# Antibody variants against a phage-related protein from Anaerospora

Target, the Anaerospora phage-related protein or one domain of it: MIIETFIWNYKGECEKGTEFANRVIQFESSKKQIQKIAMTPQVQWKFQLAGLNEDRLELEAFFDRHYGNADAFYWTDPDGVQQTVRFAQNKLPITLIRELHDPIGYKAEIILEKVV

Starting antibody Fv, with heavy (HC) and light (LC) chains each numbered sequentially: VH: QVELVQSGAEVKKPGESLKISCKGSGYIFTVYDVGWVRQAPGKGLEWMGIIFVKRDIIRYSPSFQGQVTISADKSISTAYLQWSSLKASDTAMYYCATKRTGNYYFEYWGQGTLVTVSS VL: DIALTQPASVSGSPGQSITISCTGTSSNIGALDLVSWYQQHPGKAPKLMIYDVSNRASGVSNRFSGSKSGNTASLTISGLQAEDEADYYCSSEDIDGRMWVFGGGTKLTVL

Here is the predicted structure of the unmutated complex.
Amino acid sequence: MIIETFIWNYKGECEKGTEFANRVIQFESSKKQIQKIAMTPQVQWKFQLAGLNEDRLELEAFFDRHYGNADAFYWTDPDGVQQTVRFAQNKLPITLIRELHDPIGYKAEIILEKVV
Amino acid sequence: QVELVQSGAEVKKPGESLKISCKGSGYIFTVYDVGWVRQAPGKGLEWMGIIFVKRDIIRYSPSFQGQVTISADKSISTAYLQWSSLKASDTAMYYCATKRTGNYYFEYWGQGTLVTVSS
Amino acid sequence: DIALTQPASVSGSPGQSITISCTGTSSNIGALDLVSWYQQHPGKAPKLMIYDVSNRASGVSNRFSGSKSGNTASLTISGLQAEDEADYYCSSEDIDGRMWVFGGGTKLTVL
């Protein structure tokens, strides 16, 4: 299976979050211990897409054929680095912009998480 | 290197049909969409319409709805603009331009096709 | 038939800054941050300069900057040079079924 590339460019800002999966062990004596769980951080990027309804159709198809948050794909981050990522959520929040009865535009909130 | 190469200049009479082409190379054709822009002599740019190539969805400016037909042939990476019956007012330079899916700016432009319609 | 409103011409001297305005409506410039600017020299195809209001296209000098306030977008060229003399068009997505609209164009004259 060929790994696809996420081709949509975000609008406005892209928020990058980095988190280590440490475990906090809290003792009754008010002491605590921090246990390192992973050697590398969890990295996520949050951003918005906006555009025409016709491009929204392909975005939804992309999400569906990757089974939501299941399958990985390539994405070029704000530093120009090609990342292997997946959707962080098993849902795709999309707001449709309508004229009369027809969708004409969309906005979407995307959260990608780094794989590996 | 992305390139858009348009068919050559055309001289036509009113009432004749015409189909001009825009061949893309240096990119995956279905990742980009093709818009058509008219520029009458000495005038500004007018958006005519677009084909969303992957899903074969075509949208026209209201001013050009019913006046032209936009199409594409994915197998040869080529988009088309077509008139069934030309008018003298169709005399203009016609550009094809591409946008990437999900982007809303035309990054690459063809060299233009000059269409002259006169008796 | 809706077009974005631009001044017909602007002029400036080398080294000065100039601004070209582009006024639309709440259905285009005011709706989404999807304004672009194109430069066209005589006899040439348009060239993308600015996209999504304020982003410079690849290879475009940082003397070019874009902004928007309400229904008006602006292109600013600082440090004006002779080669900046061209026609400039703004463009915006229009969510009222027109998809795209262009401005009427602005002829920039240097000196």

All structures and outcomes here were predicted by computation, and none was checked in the laboratory.

## Candidate 1

Mutating HC isoleucine 57 to asparagine and HC tyrosine 104 to tryptophan was predicted to weaken binding relative to the start. HC Ile57, in CDR-H2, had rested against target Glu54. HC Tyr104, in CDR-H3, had contacted target Gly51, Leu52 and Asp55, hydrogen-bonding to Asp55 and the Leu52 backbone. The candidate could not be placed reliably, so neither mutation could be singled out.

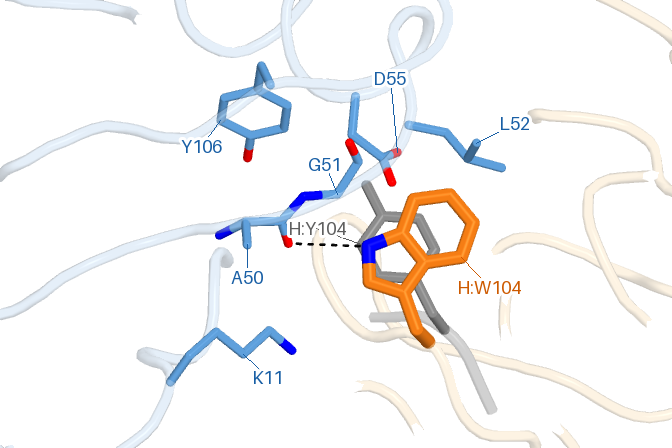
HC tyrosine 104 (gray) to tryptophan (orange), near target Gly51, Leu52 and Asp55 (blue). The close-ups each come from a single predicted structure, whose polar contacts are dashed; the description keeps to bonds found in a majority of the models.

## Candidate 2

With HC lysine 54 changed to histidine and HC threonine 101 to isoleucine, this candidate was inferior by the score. HC Lys54 had formed a salt bridge with target Glu58, while HC Thr101 lay against target Ile7, Trp8 and Glu58. A mostly neutral histidine would replace that charge poorly, but no dependable structure confirmed this.

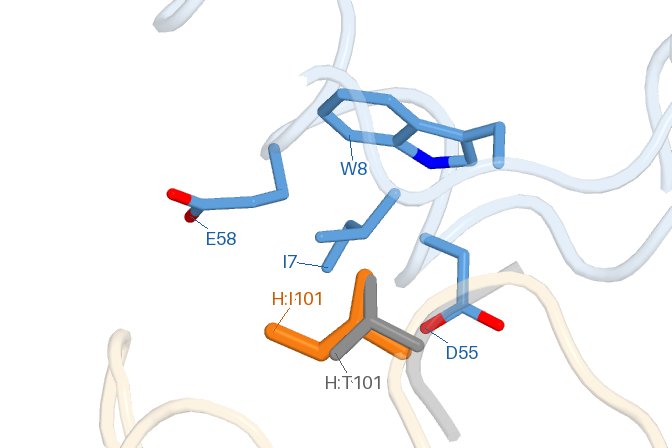
HC threonine 101 to isoleucine, with target Ile7, Trp8 and Glu58.

## Candidate 3

HC glycine 102 to aspartate, paired with LC methionine 99 to tyrosine, was expected to hurt. HC Gly102 had grazed target Trp8, Lys11, Ala50 and Asp55, and LC Met99 had leaned on target Leu52. Repulsion from target Asp55 was plausible, although the new binding geometry was uncertain.

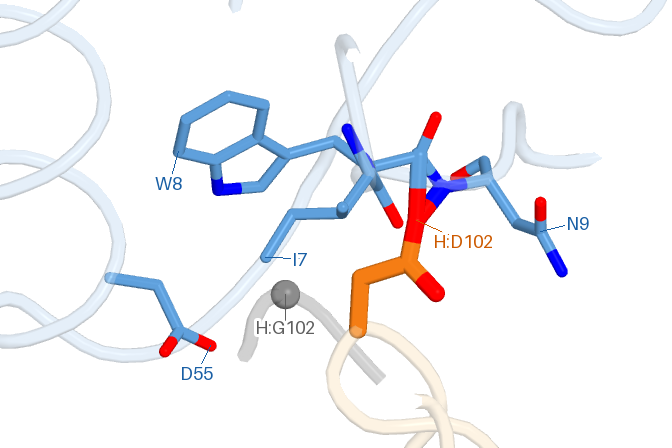
HC glycine 102 to aspartate, with target Trp8, Asn9 and Asp55.

## Candidate 4

LC aspartate 96 to serine, in CDR-L3, was predicted to strengthen binding. The aspartate had pressed against target Glu99, bringing two negative charges together. Serine only brushed target Glu99 and Ile104, so the gain probably came from relieving repulsion. This candidate replaced the start as the running best.

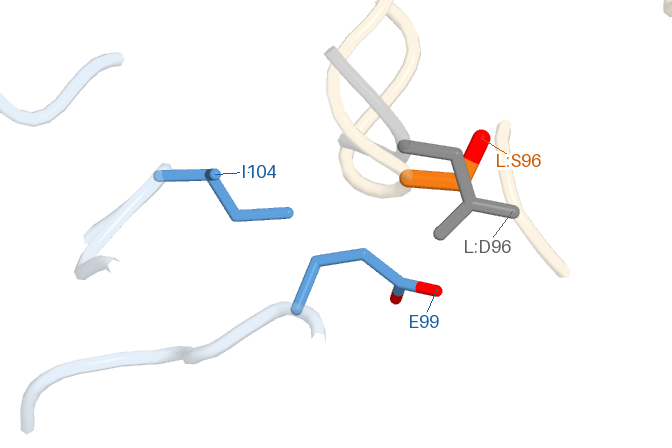
LC aspartate 96 to serine, beside target Glu99 and Ile104.

## Candidate 5

Changing HC lysine 99 to glutamine gave a candidate inferior to the running best by the score. This CDR-H3 lysine had made a salt bridge with target Asp55. No trustworthy pose emerged, but glutamine is uncharged, making loss of that pairing the likely cost.

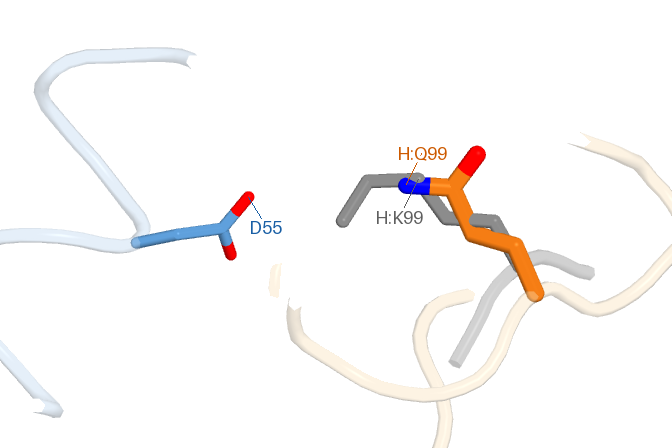
HC lysine 99 to glutamine, beside target Asp55.

## Candidate 6

LC glutamate 93 to tyrosine was expected to hurt. In the running best, this CDR-L3 glutamate had contacted target Gly51 and Leu52 and hydrogen-bonded to the Leu52 backbone. A bulky ring may have disturbed that arrangement in this background, though its position could not be established.

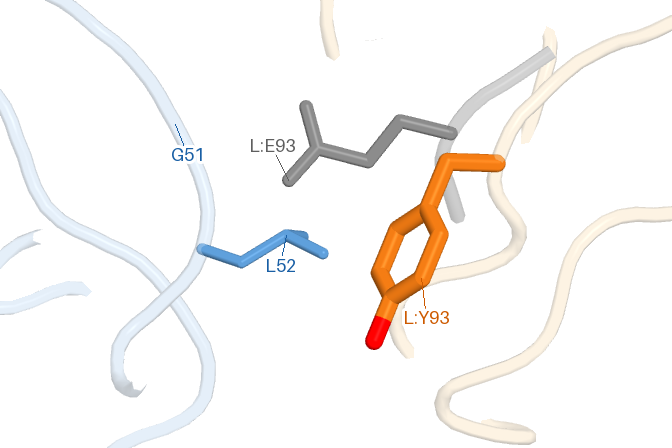
LC glutamate 93 to tyrosine, with target Gly51 and Leu52.

## Candidate 7

Mutation of HC glycine 102 to alanine was predicted to weaken binding. The glycine had made only glancing contact with target Trp8, Lys11 and Asp55, and the mutant lacked a reliable pose. Perhaps CDR-H3 had little room here, or needed a backbone shape that glycine adopts most easily.

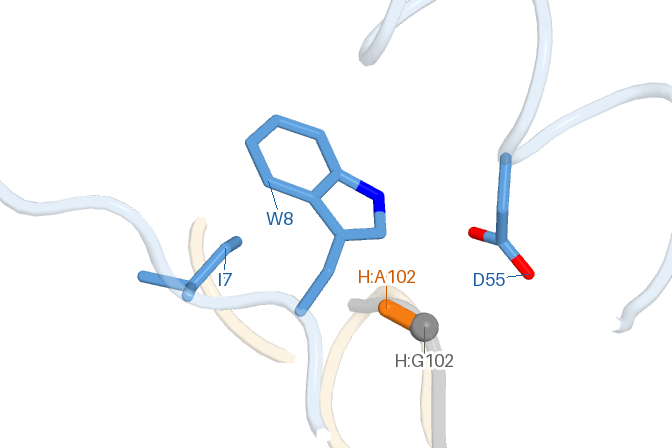
HC glycine 102 to alanine, near target Ile7, Trp8 and Asp55.

## Candidate 8

HC arginine 59 to tyrosine, in CDR-H2, proved inferior by the score. The arginine had lain against target Glu54 and formed a salt bridge with it. Although the new contacts were unresolved, the result suggested that positive charge mattered opposite this acidic helix.

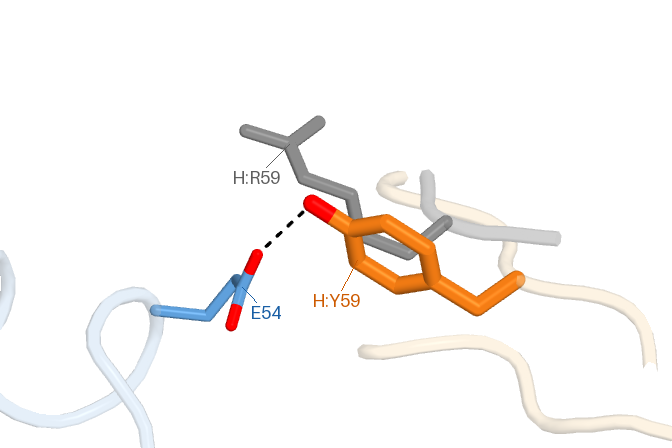
HC arginine 59 to tyrosine, beside target Glu54.

## Candidate 9

Together, LC leucine 34 to glutamate and LC methionine 99 to valine were expected to hurt. LC Leu34, in CDR-L1, had touched target Lys11, and LC Met99 had touched target Leu52. Glutamate might have paired with the lysine, while the shorter valine might have lost reach, but the complex was too uncertain to show either effect.

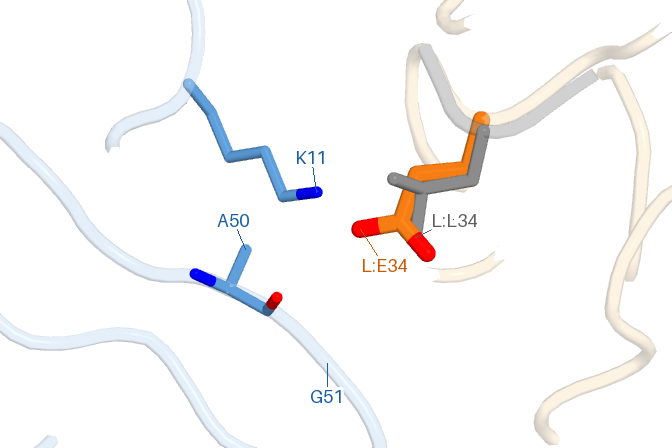
LC leucine 34 to glutamate, with target Lys11, Ala50 and Gly51.

## Candidate 10

HC glycine 102 to valine with LC glutamate 93 to phenylalanine was predicted to weaken binding. The valine settled against target Ile7, Trp8 and Asp55, which glycine had at most skimmed. The phenylalanine met target Leu52 without glutamate's hydrogen bond or Gly51 contact.

The antibody also shifted. It gained a hydrogen bond from HC Tyr105 to target Asn9 and a salt bridge from LC Arg98 to target Glu54, but HC Phe52 left target Glu54 and Asp55. The added contacts apparently did not repay the rearrangement.

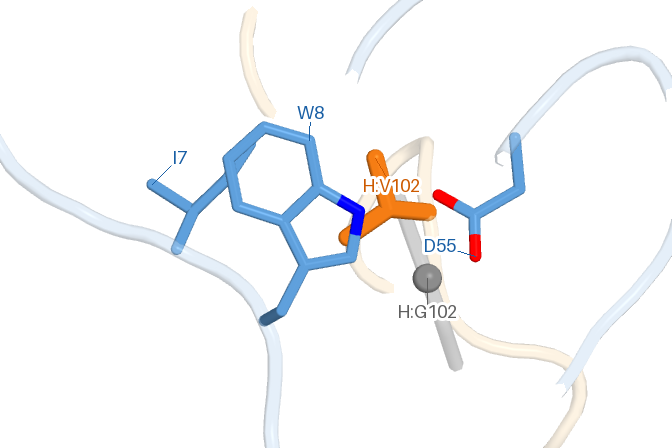
HC glycine 102 to valine, near target Ile7, Trp8 and Asp55.

## Candidate 11

The candidate carrying HC lysine 99 to leucine and HC tyrosine 104 to isoleucine was far inferior by the score. Both original side chains had made polar bonds to target Asp55, which neither hydrocarbon replacement could supply. That aspartate may have been left without a partner, though no credible pose was available to check.

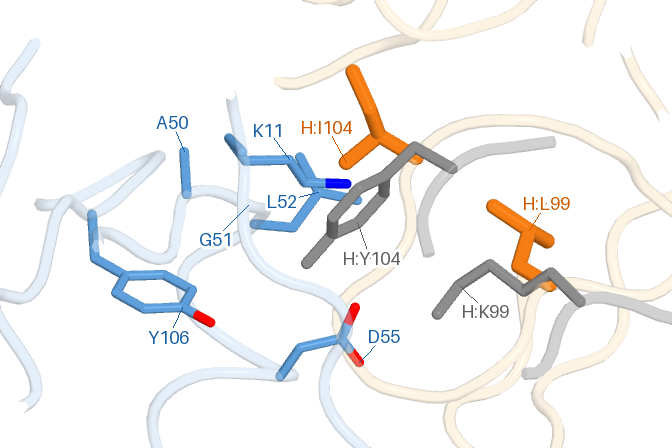
HC tyrosine 104 to isoleucine and HC lysine 99 to leucine, with target Leu52 and Asp55.

## Candidate 12

LC leucine 34 to phenylalanine plus LC glutamate 93 to tyrosine was expected to help, and both mutations entered the running best. LC Phe34 only skimmed target Lys11, Ala50 and Gly51, where leucine had rested on Lys11. LC Tyr93 kept contact with target Leu52 but lost the backbone hydrogen bond. Losses elsewhere included the salt bridge between HC Lys54 and target Glu58.

These contacts did not explain the gain. However, the same tyrosine alone had been inferior in candidate 6, so adding LC Phe34 made the difference in this pairing.

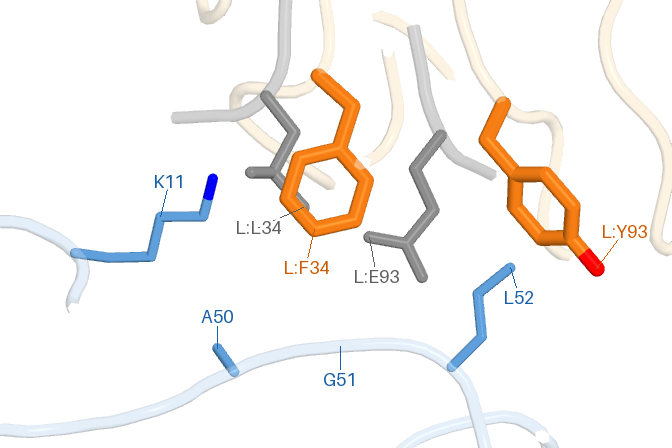
LC glutamate 93 to tyrosine and LC leucine 34 to phenylalanine, with target Lys11, Ala50, Gly51 and Leu52.

## Candidate 13

Changing HC arginine 55 to isoleucine and HC tyrosine 105 to phenylalanine was predicted to weaken binding. Isoleucine lay along target Glu54, Leu57 and Glu58 but gave up arginine's salt bridge to Glu58. Phenylalanine lost tyrosine's faint contact with target Asn9, and HC Arg100 lost its hydrogen bond to the target Ile7 backbone. The polar losses probably outweighed the extra packing.

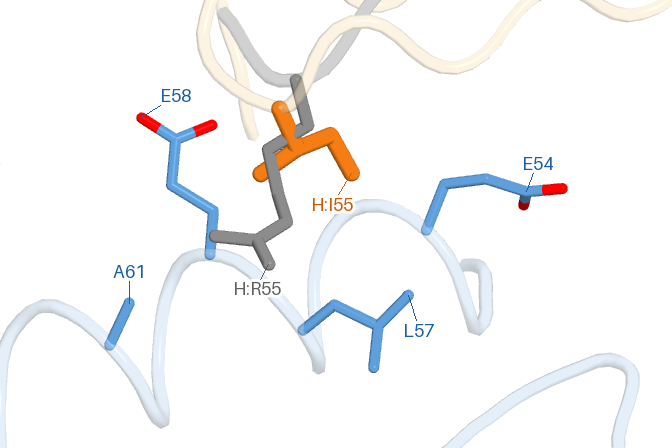
HC arginine 55 to isoleucine, along target Glu54, Leu57 and Glu58.

## Candidate 14

HC tyrosine 104 to valine and LC isoleucine 95 to phenylalanine made a candidate far superior by the score, which became the running best. Valine surrendered tyrosine's hydrogen bonds and kept only the contact with target Leu52. LC Phe95 retained isoleucine's contact with target Ile104 and also reached target Leu52 and Gly105.

Elsewhere, HC Phe52 closed on target Leu52, and HC Lys54 gained salt bridges to target Glu4 and Glu58. Better hydrophobic enclosure of that leucine was a plausible explanation, but neither mutation was tested alone.

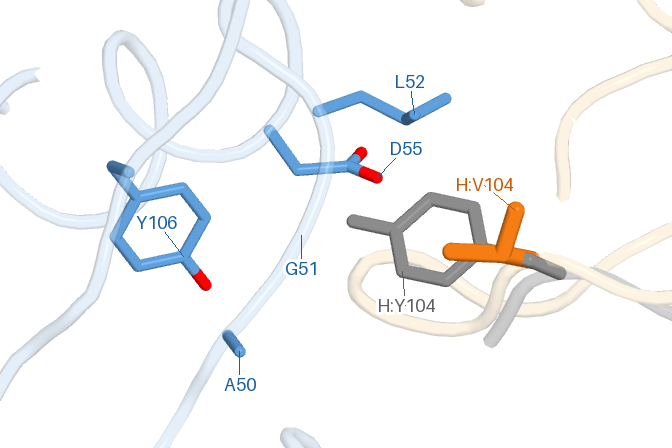
HC tyrosine 104 to valine, near target Gly51, Leu52 and Asp55.

## Candidate 15

HC phenylalanine 52 to histidine, combined with HC arginine 59 to tyrosine, was expected to hurt greatly. Histidine stayed against target Glu54 but no longer reached target Leu52, while tyrosine traded the salt bridge to target Glu54 for a hydrogen bond. HC Lys54, HC Ile57 and LC Phe95 also lost contacts. Both hydrophobic packing and charge pairing appeared to suffer.

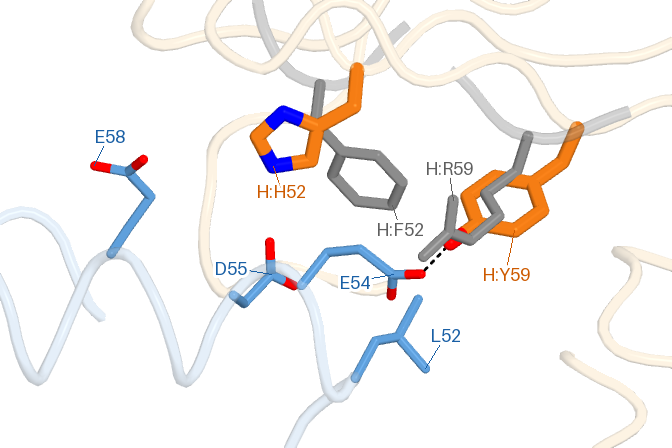
HC phenylalanine 52 to histidine and HC arginine 59 to tyrosine, with target Leu52 and Glu54.

## The overall best and what the predictions favored

Candidate 14 ranked highest and was far superior to the start by the score. It carried HC Val104 with LC Phe34, Tyr93, Phe95 and Ser96.

Final sequence: VH: QVELVQSGAEVKKPGESLKISCKGSGYIFTVYDVGWVRQAPGKGLEWMGIIFVKRDIIRYSPSFQGQVTISADKSISTAYLQWSSLKASDTAMYYCATKRTGNVYFEYWGQGTLVTVSS VL: DIALTQPASVSGSPGQSITISCTGTSSNIGALDFVSWYQQHPGKAPKLMIYDVSNRASGVSNRFSGSKSGNTASLTISGLQAEDEADYYCSSYDFSGRMWVFGGGTKLTVL

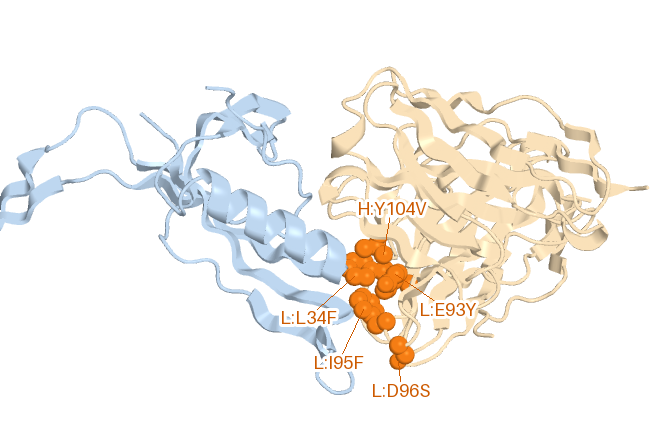
The final complex, with the target pale blue, the binder pale orange and side chains that differ from the start as orange spheres.

The predictions favored a hydrophobic, largely aromatic cluster around target Leu52, built from HC Phe52 and Val104 and LC Tyr93, Phe95 and Trp100. Beside it, LC Phe34 rested on target Ala50 and Gly51 in the final model.

They also favored complementary charges. Along the acidic helix, HC Arg59 faced target Glu54, HC Lys99 faced target Asp55, and HC Lys54 and Arg55 faced target Glu58. LC Asp52 paired with target Lys11, and LC Arg98 with target Asp102. HC Arg100, Thr101 and Asn103 held the target loop from Ile7 to Asn9 through packing and hydrogen bonds, while the HC Gly102 backbone bonded to target Asp55.

The changes to avoid, by these predictions, were removing positive charges opposite the helix, placing an acid beside target Glu99, replacing HC Gly102 with anything larger, and introducing LC Tyr93 without LC Phe34.